# Tuning a Nanobody Against a Bacterial Esterase

The target was an esterase from Reticulibacter mediterranei.

Target sequence: MEDFIIEDLRDHVNRTFHAKAGRWAIGGNSMGGYGAMRLGCKYPELFSSIWAHSGVYHQRDELIGVCPDPAEADIYRITEELAESEHKVEIAFDCGMEDYLLEHNRRLHTHMEQVGLTHLYVEYPGDHSWNYWDEHLQEALDQHSRVFARE

Starting nanobody, numbered sequentially along the chain: QVQLQESGGGLVQPGGSLRLSCAASGFTSSISAMGWFRQAPGKEREFVAASIPRLGKTNYADSVKGRFTISTDNAKNTVYLQMNSLNSGDTAVYYCAADTGYVNGDLRPMPGKYWGQGTQVTVSS

Structure prediction before any mutation:
Amino acid sequence: MEDFIIEDLRDHVNRTFHAKAGRWAIGGNSMGGYGAMRLGCKYPELFSSIWAHSGVYHQRDELIGVCPDPAEADIYRITEELAESEHKVEIAFDCGMEDYLLEHNRRLHTHMEQVGLTHLYVEYPGDHSWNYWDEHLQEALDQHSRVFARE
Amino acid sequence: QVQLQESGGGLVQPGGSLRLSCAASGFTSSISAMGWFRQAPGKEREFVAASIPRLGKTNYADSVKGRFTISTDNAKNTVYLQMNSLNSGDTAVYYCAADTGYVNGDLRPMPGKYWGQGTQVTVSS
């Protein structure tokens, strides 16, 4: 049975999109963007398409004493491990140029380039707001649909 | 060695058409955007068109909207510019540009990290 489930991004918390006959798509914003990136990169056998908006990407040393398992939460390690694997996942993420998390997103982008992980990183005018996320939701959905069509 | 190689320029009459091509080679990073700029004698280089191939997004300068179409062939790392309804104001050297890394999603304008050598387009009666 083919099932296609898409949730409204206006409720941007760790959301999962189901693909027909194959792997899933995942996306989210802010902390949900981090969740989408972490889960999507950690489980490439389950997810074929990732789009994170304005995500939070702390480095490992920023997680010590805050997170019970900093290594499990370490997006930089997770993306490096994905880059070394055989799995192919379509990864995209974006951030507003006026968003206070801009440096988080630029650091992750630079890291992905350094480890050889194929991705698209896009910047737009805007800040950490629902207006920004509403404006950029459609292109994330278009990526997920395009990936599903070729699987 | 990173290289962008334009082709397809030439002499054309007003109202005519040309198709420019630009092949990219030697890139070790993913190309995030490709585009075209032009420079007429005595003028500054100006934006013409750009694409983010992975998103199917394009943007055009107002002066060429409806007449020019940018397209890409990702398998060949090649960008094209179909130029229709050419007029004397389109006479210029046309340069291919490419960016790696992050991209401005509105393409206003693309930064243009890498450049080709240019191809001459001349519209003359």
């Amino acid at each position: 049975m083919e099932d296609f489930i898409i949730e409204d991004l206006r409720d941007h918390v760790n959301r999962t999109f189901h693909a027909k006959a194959g792997r899933w798509a995942i996306g989210g914003n802010s902390m949900g963007g981090y969740g989408a990136m972490r889960l999507g990169c950690k489980y490439p056998e389950l997810f074929s398409s990732i789009w994170a908006h304005s995500g939070v990407y702390h480095q490992r040393d920023e997680l010590i004493g805050v997170c019970p398992d900093p290594a499990e939460a370490d997006i930089y390690r997770i993306t490096e491990e994905l880059a070394e694997s055989e799995h192919k996942v379509e990864i995209a993420f974006d951030c507003g140029m006026e968003d206070y998390l801009l440096e988080h997103n630029r650091r992750l982008h630079t890291h992905m380039e350094q480890v050889g992980l194929t991705h698209l990183y896009v910047e737009y005018p805007g800040d950490h707001s629902w207006n920004y996320w509403d404006e950029h939701l459609q292109e994330a959905l278009d990526q997920h649909s395009r990936v599903f069509a070729r699987e | 060695q990173v290289q962008l190689q334009e082709s397809g320029g030439g002499l054309v009459q007003p109202g005519g058409s040309l198709r420019l091509s630009c092949a990219a080679s030697g890139f070790t990073s993913s190309i995030s955007a490709m585009g075209w700029f032009r420079q007429a004698p005595g003028k500054e280089r100006e934006f013409v068109a750009a694409s983010i191939p992975r998103l199917g997004k394009t943007n055009y300068a107002d002066s060429v909207k409806g007449r020019f179409t940018i397209s890409t062939d990702n398998a060949k790392n090649t960008v094209y510019l179909q130029m229709n309804s050419l007029n004397s104001g389109d006479t210029a050297v046309y340069y291919c540009a490419a960016d790696t890394g992050y991209v401005n999603g509105d393409l206003r304008p693309m930064p243009g990290k890498y450049w080709g050598q240019g191809t001459q387009v001349t519209v003359s009666s």

All structures and binding changes here came from a computer model's predictions for each variant, and none was measured.

## 1. L55F

L55F was predicted to leave the binder neither tighter nor looser than the parent sequence. In the nanobody's CDR2 loop, Leu55 rested against the target's Trp51 and Leu120. Phenylalanine kept that hydrophobic contact and also reached the target's Glu139, while some CDR3 hydrogen bonds rearranged. With no net gain, leucine stayed.

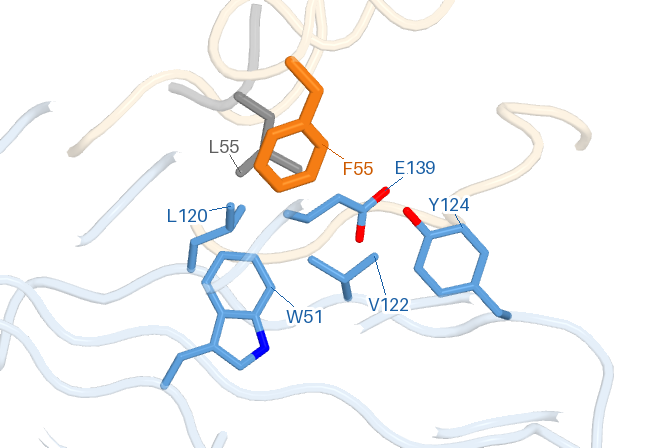
L55F (old side chain gray, new one orange) beside the target's Trp51, Leu120 and Glu139 (blue). The close-ups each come from a single predicted structure, whose polar contacts are dashed; the text follows the consensus of the predictions, so the two can differ.

## 2. P53I

With P53I, the modelled complex held about as well as before. Neither proline nor isoleucine made lasting contact with the target from this CDR2 position, and the loop apparently did not need proline's rigidity. The mutation was not kept.

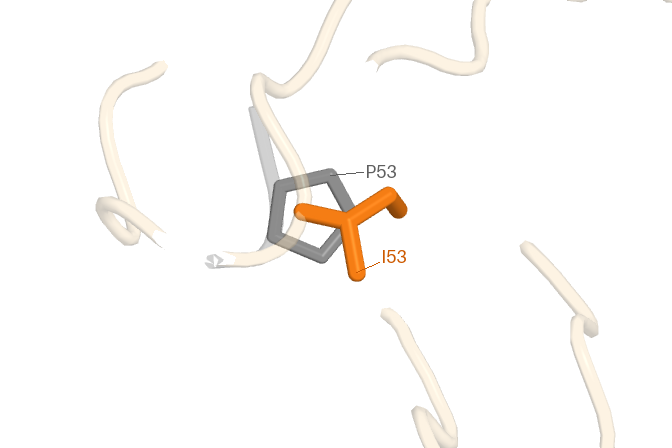
P53I, with no target residue near enough to show.

## 3. T28Y, R54L and G105V

Combining T28Y, R54L and G105V sent predicted binding sharply down, and the model could not place the binder reliably. Thr28 in CDR1 had made no stable contact, while Gly105 in CDR3 had hydrogen-bonded, backbone to backbone, with the target's Glu123. Arg54 in CDR2 had formed a salt bridge with the target's Glu90 and hydrogen bonds with Ile91, Gln143 and Arg146. Leucine cannot replace arginine's polar tip, but no single mutation could be blamed, and all were dropped.

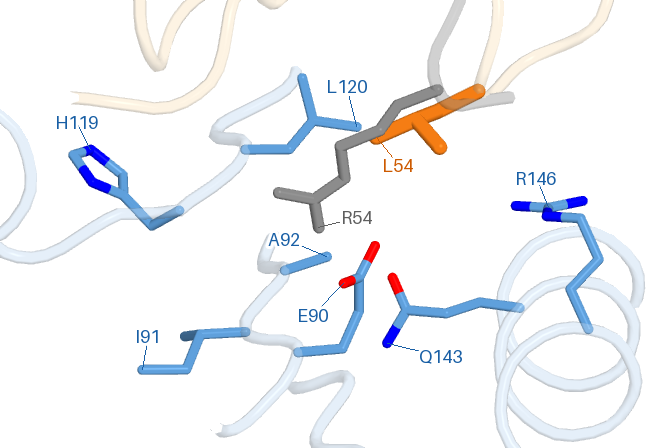
R54L near the target's Glu90, Ile91, Gln143 and Arg146.

## 4. V103I

The V103I variant was expected to bind about as well as the parent sequence. Val103 in CDR3 made backbone hydrogen bonds with Tyr121 and Glu123 on a target strand, and its side chain lay against the target's Val122. Isoleucine, similarly branched and only a little larger, preserved all of this. Valine stayed.

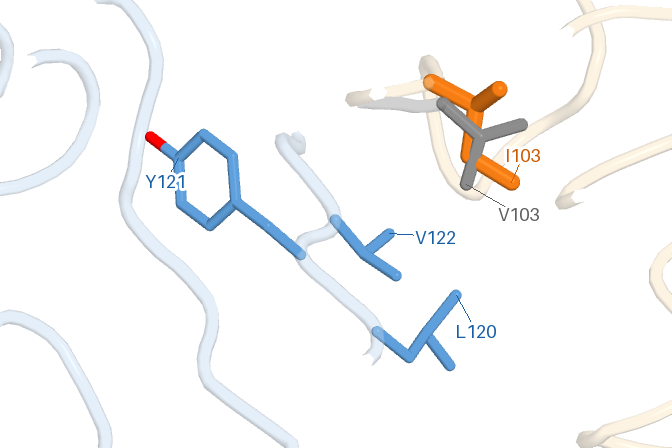
V103I beside the target's Tyr121 and Val122.

## 5. L55Y

L55Y made for a much looser binder in the prediction, with no trustworthy placement on the target. Tyrosine differs from the tolerated phenylalanine only by a hydroxyl, so that group may have been too bulky or too polar for the site by the target's Trp51 and Leu120. It was discarded.

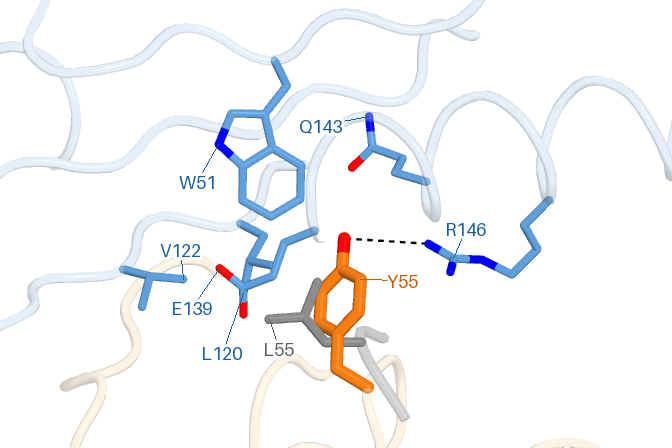
L55Y near the target's Trp51, Leu120 and Glu139.

## 6. T28Y, S30N and P53I

Owing to T28Y, S30N and P53I together, the modelled complex strengthened. In CDR1, Ser30 had only grazed the target's Thr118, whereas the longer Asn30 settled against it and hydrogen-bonded to the backbone of His119. The binder's Tyr28 and Ile53 made no lasting contacts.

In CDR3, Thr100 gained a hydrogen bond and Lys113 a salt bridge, both to the target's Glu113. The binder's Gly101 paired with the backbone of the target's Tyr121, while Tyr102 lost its hydrogen bond to the target's His109. Asn30 seemed the likeliest contributor, but it was never tested alone. This variant became the parent sequence.

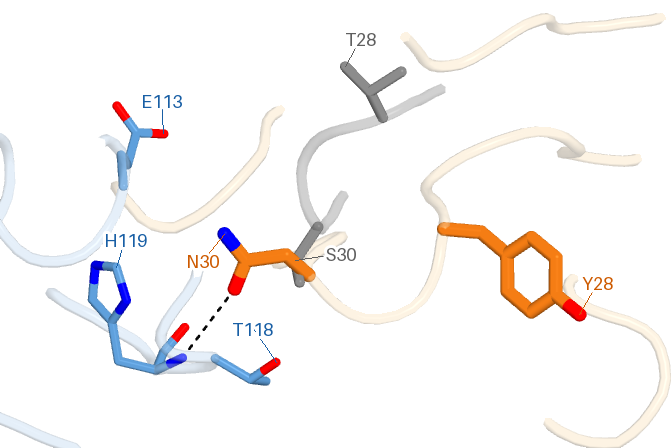
S30N and T28Y, with the target's Glu113, Thr118 and His119.

## 7. D106L

With D106L, predicted binding went up. Asp106 in CDR3 had only brushed the target's Tyr124, while leucine nestled against the neighboring Pro125. A proline ring offers a nonpolar surface, which probably suited leucine better than a charged carboxylate. The mutation was carried forward.

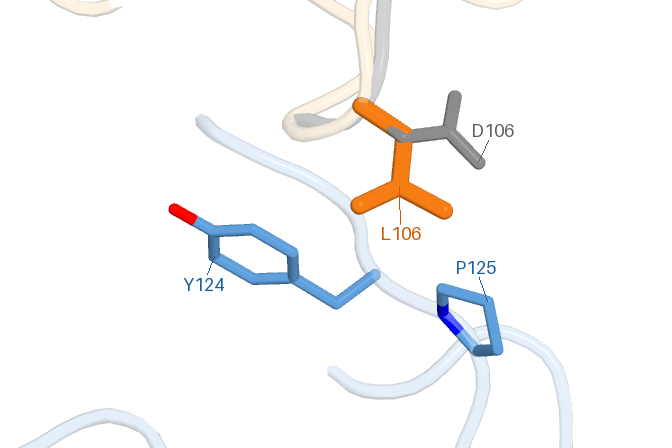
D106L beside the target's Tyr124 and Pro125.

## 8. R54L, G105V and G112A

The variant with R54L, G105V and G112A was predicted to bind far less avidly than the parent sequence, and its position on the target was uncertain. Gly112 in CDR3 had made no stable contact, unlike Arg54 and Gly105. Both failed combinations shared R54L and G105V, which cast suspicion on that pair without separating them. None was kept.

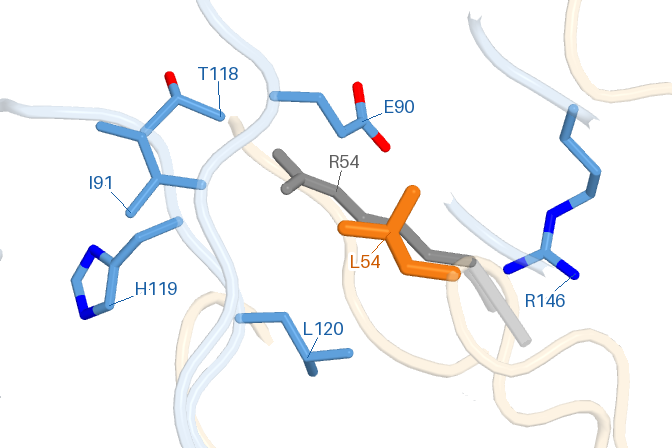
R54L near the target's Glu90, Ile91, Leu120 and Arg146.

## 9. S32D, Y102A and L106V

S32D, Y102A and L106V together gave a much looser predicted binder. In CDR3, Tyr102 had lain against the target's His109, Tyr121 and Glu123 and hydrogen-bonded to the last. Alanine kept the Tyr121 contact and made a backbone hydrogen bond to His109, but lost Glu123. The shorter Val106 only skimmed the target's Tyr124 and Pro125, and Asp32 in CDR1 remained as marginal as serine.

The binder's Asn30 also lost its contacts, and Arg54 its bond to the target's Arg146. Shrinking the CDR3 side chains plausibly hurt, though the effects could not be separated. The variant was set aside.

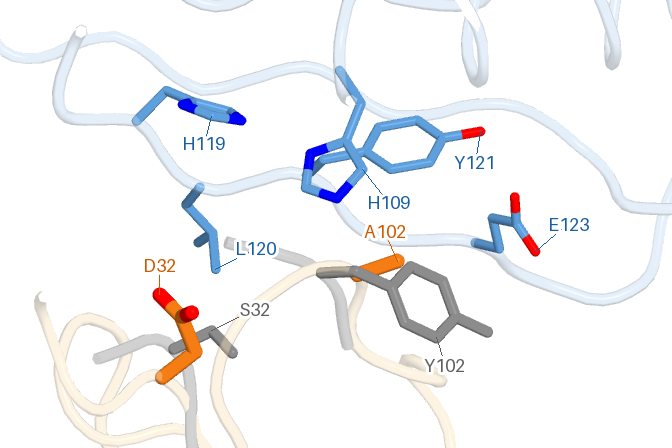
Y102A and S32D, with the target's His109, His119, Leu120, Tyr121 and Glu123.

## 10. R54L

Owing to R54L alone, the modelled complex weakened greatly. Leucine still touched the target's Leu120, but the hydrogen bonds to Ile91 and Arg146 disappeared, as did the one from the binder's Lys57 to the target's Tyr124. Hydrophobic contact was apparently no substitute for arginine's reach and polarity, so arginine stayed.

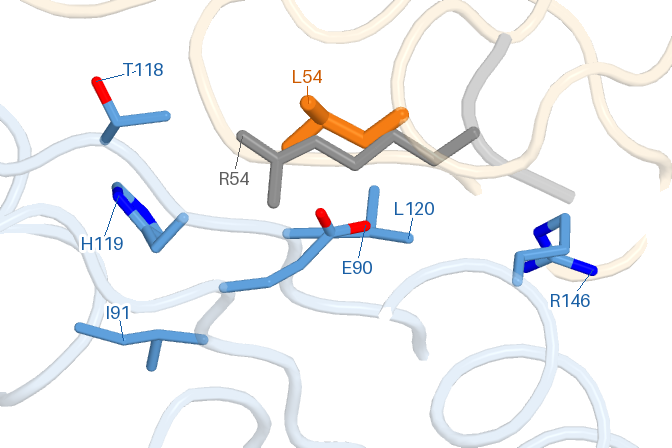
R54L beside the target's Ile91, Leu120 and Arg146.

## 11. V103F

With V103F, predicted binding fell steeply, and no dependable binding arrangement emerged. Valine and isoleucine had both fitted against the target's Val122. An aromatic ring may have been too large to fit there while the backbone stayed paired with the target strand. It was rejected.

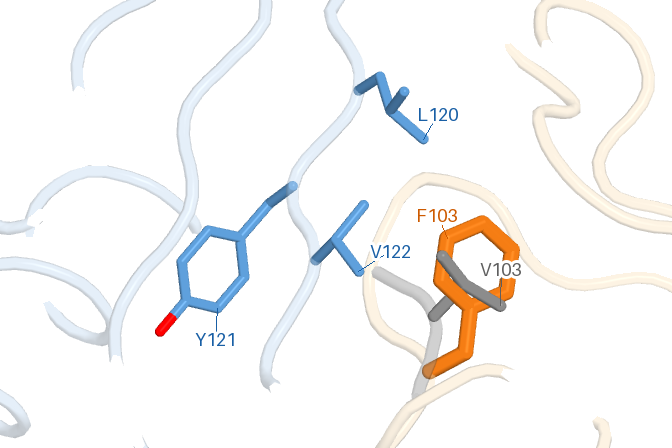
V103F near the target's Leu120, Tyr121 and Val122.

## 12. N104P

The N104P variant was expected to bind far less avidly than the parent sequence. Asn104 in CDR3 only lightly touched the target's Met97 and Glu123, and proline still brushed Glu123, so the contacts explained little. Proline restricts the backbone and may have strained the stretch between the binder's Val103 and Gly105, both bonded to the target strand. Asparagine stayed.

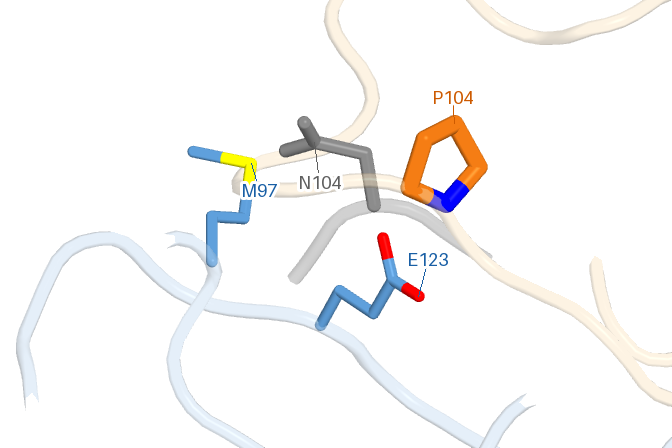
N104P near the target's Met97 and Glu123.

## 13. G105V

G105V on its own produced a much looser binder in the model. Valine kept the backbone bond to the target's Glu123 and added contact with Tyr124. The binder's Arg54 and Leu106 also gained contacts, but Val103 came away from the target's Val122. A side chain here may have nudged the loop out of its preferred fit, and glycine was retained.

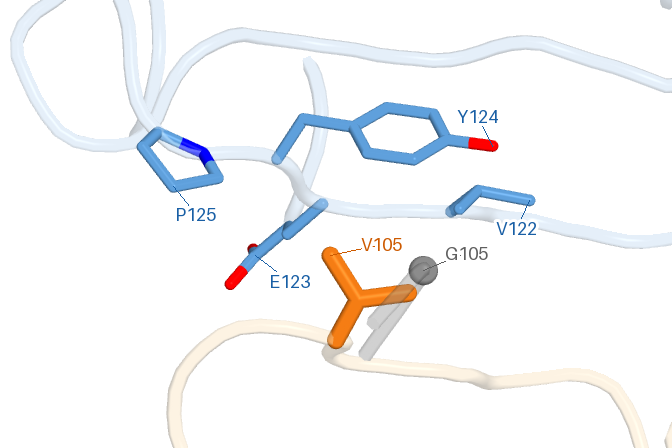
G105V beside the target's Val122, Glu123 and Tyr124.

## 14. G101Y

Owing to G101Y, the predicted complex weakened markedly. The new CDR3 ring leaned on the target's His109 and Tyr121, but glycine's backbone bond to Tyr121 was gone. Although neighboring residues picked up contacts, the binder's Asn30, Lys57 and Tyr102 lost ones with the target's Thr118, Tyr124 and His109, respectively. Making room for the ring seemed to shift the binder, and the mutation was dropped.

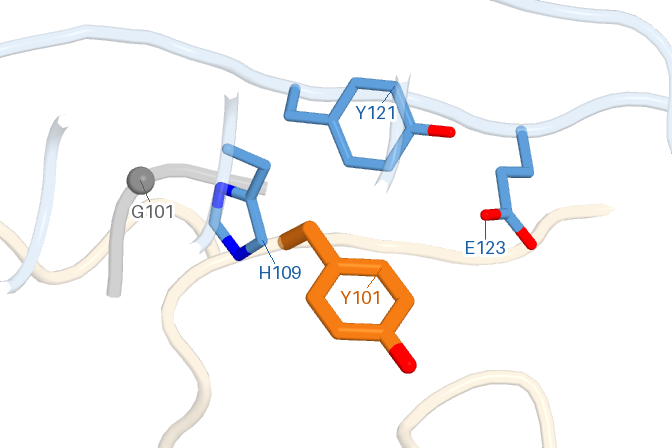
G101Y with the target's His109, Tyr121 and Glu123, the old binder laid onto the new pose.

## 15. L55I

With L55I, computed binding dropped a long way. Isoleucine still met the target's Trp51 and Leu120, so the local contacts did not explain it. Farther off, the binder's Asn30, Thr100 and Gly101 lost interactions, though Tyr102 regained its bond to the target's His109. Unlike leucine and phenylalanine, isoleucine branches next to the backbone, which may have changed how the binder sat. Leucine remained.

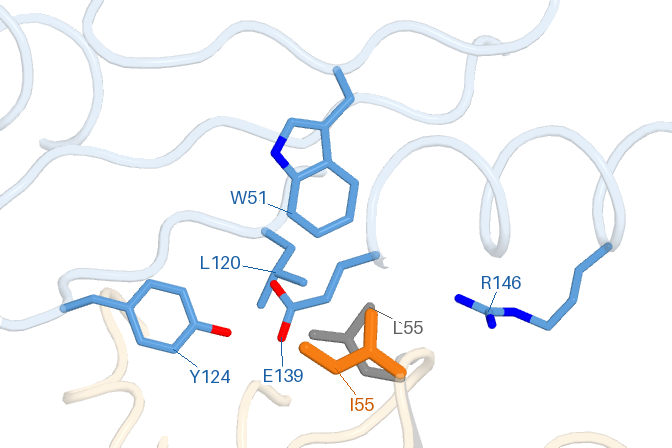
L55I beside the target's Trp51 and Leu120.

## 16. L106S

The L106S variant was predicted to bind much less avidly than the parent sequence. Small, polar serine lost the contact with the target's Pro125, and a new one between the binder's Val103 and the target's Leu120 did not compensate. As with aspartate, this suggested that the position benefited from a nonpolar side chain long enough to reach the proline. Leucine was kept.

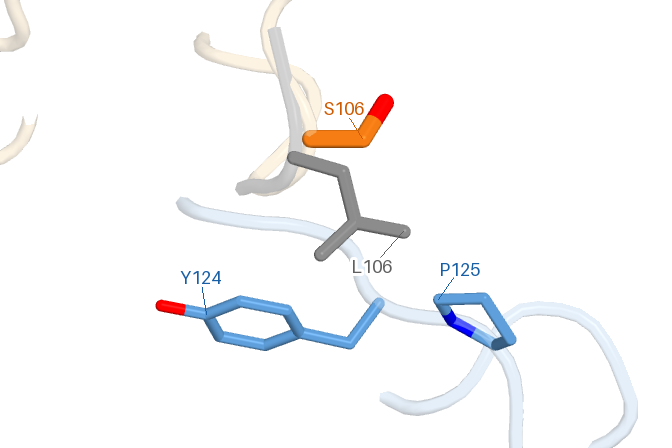
L106S near the target's Tyr124 and Pro125.

## 17. G105H

G105H left the binder far looser in the prediction. Like valine, histidine kept the backbone bond to the target's Glu123 and pressed against Tyr124, so the contacts showed no obvious cause. That such different side chains both fared badly pointed to a need for glycine's small size or backbone freedom. Glycine stayed.

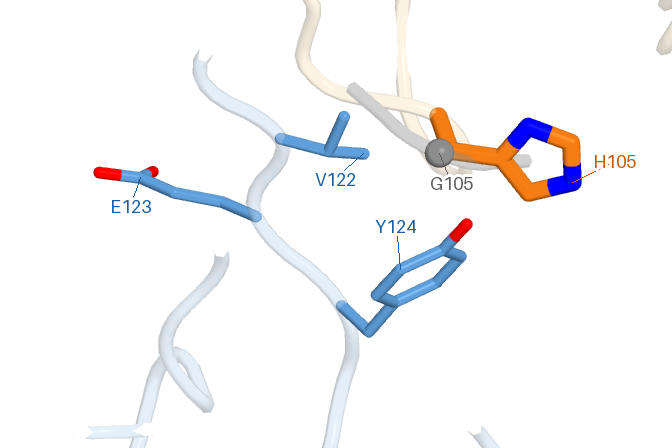
G105H beside the target's Glu123 and Tyr124.

## 18. D99N

Owing to D99N, the modelled complex strengthened. Neither side chain made lasting contact with the target from this CDR3 position, so direct contacts did not account for the gain. Removing a negative charge may have helped against an acidic target, or altered the loop's shape. The mutation was kept.

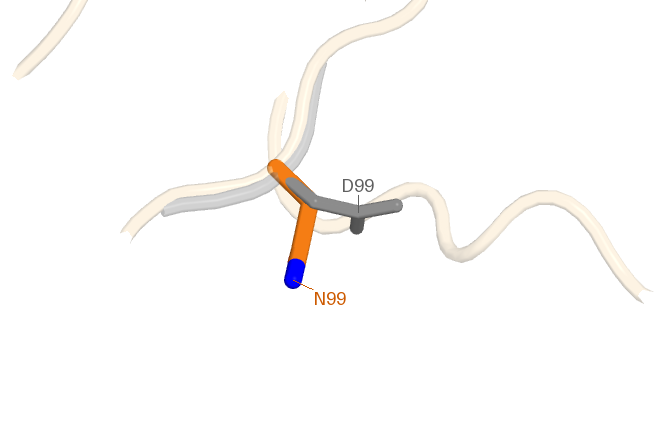
D99N, with no target residue near enough to show.

## What this target wants from a binder

The best design carried T28Y, S30N, P53I, D99N and D106L. It was predicted to bind far better than the starting nanobody, with a confidently modelled interface.

Final sequence: QVQLQESGGGLVQPGGSLRLSCAASGFYSNISAMGWFRQAPGKEREFVAASIIRLGKTNYADSVKGRFTISTDNAKNTVYLQMNSLNSGDTAVYYCAANTGYVNGLLRPMPGKYWGQGTQVTVSS

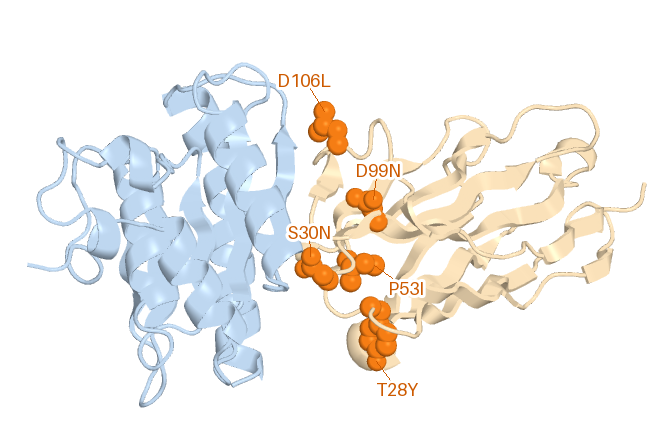
The final complex, with the target pale blue, the binder pale orange and the changed side chains as orange spheres.

The predictions favored a CDR3 that paired its backbone with the target's Tyr121 and Glu123, through Gly101, Val103 and Gly105. That meant glycine at 101 and 105, valine or isoleucine at 103, and no proline at 104. Around this core, leucine at 106 covered the target's Pro125, and neutral asparagine was preferred to aspartate at 99. The binder's Tyr102 lay across the target's His109, Tyr121 and Glu123, though it was never changed alone.

In CDR2, the predictions favored Arg54, which in the final design formed a salt bridge with the target's Glu90 and hydrogen bonds with Ile91 and Arg146. Position 55 suited leucine or phenylalanine against the target's Trp51 and Leu120, but not tyrosine or isoleucine. Other polar contacts, whose individual worth was untested, linked the binder's Lys57 to the target's Tyr124 and Glu139, Thr100 to Glu113, and Asn30 to Glu113 and His119.

Overall, the predictions argued against adding bulk along the paired strand, trading Arg54 for a hydrophobic residue, or making position 106 small or polar.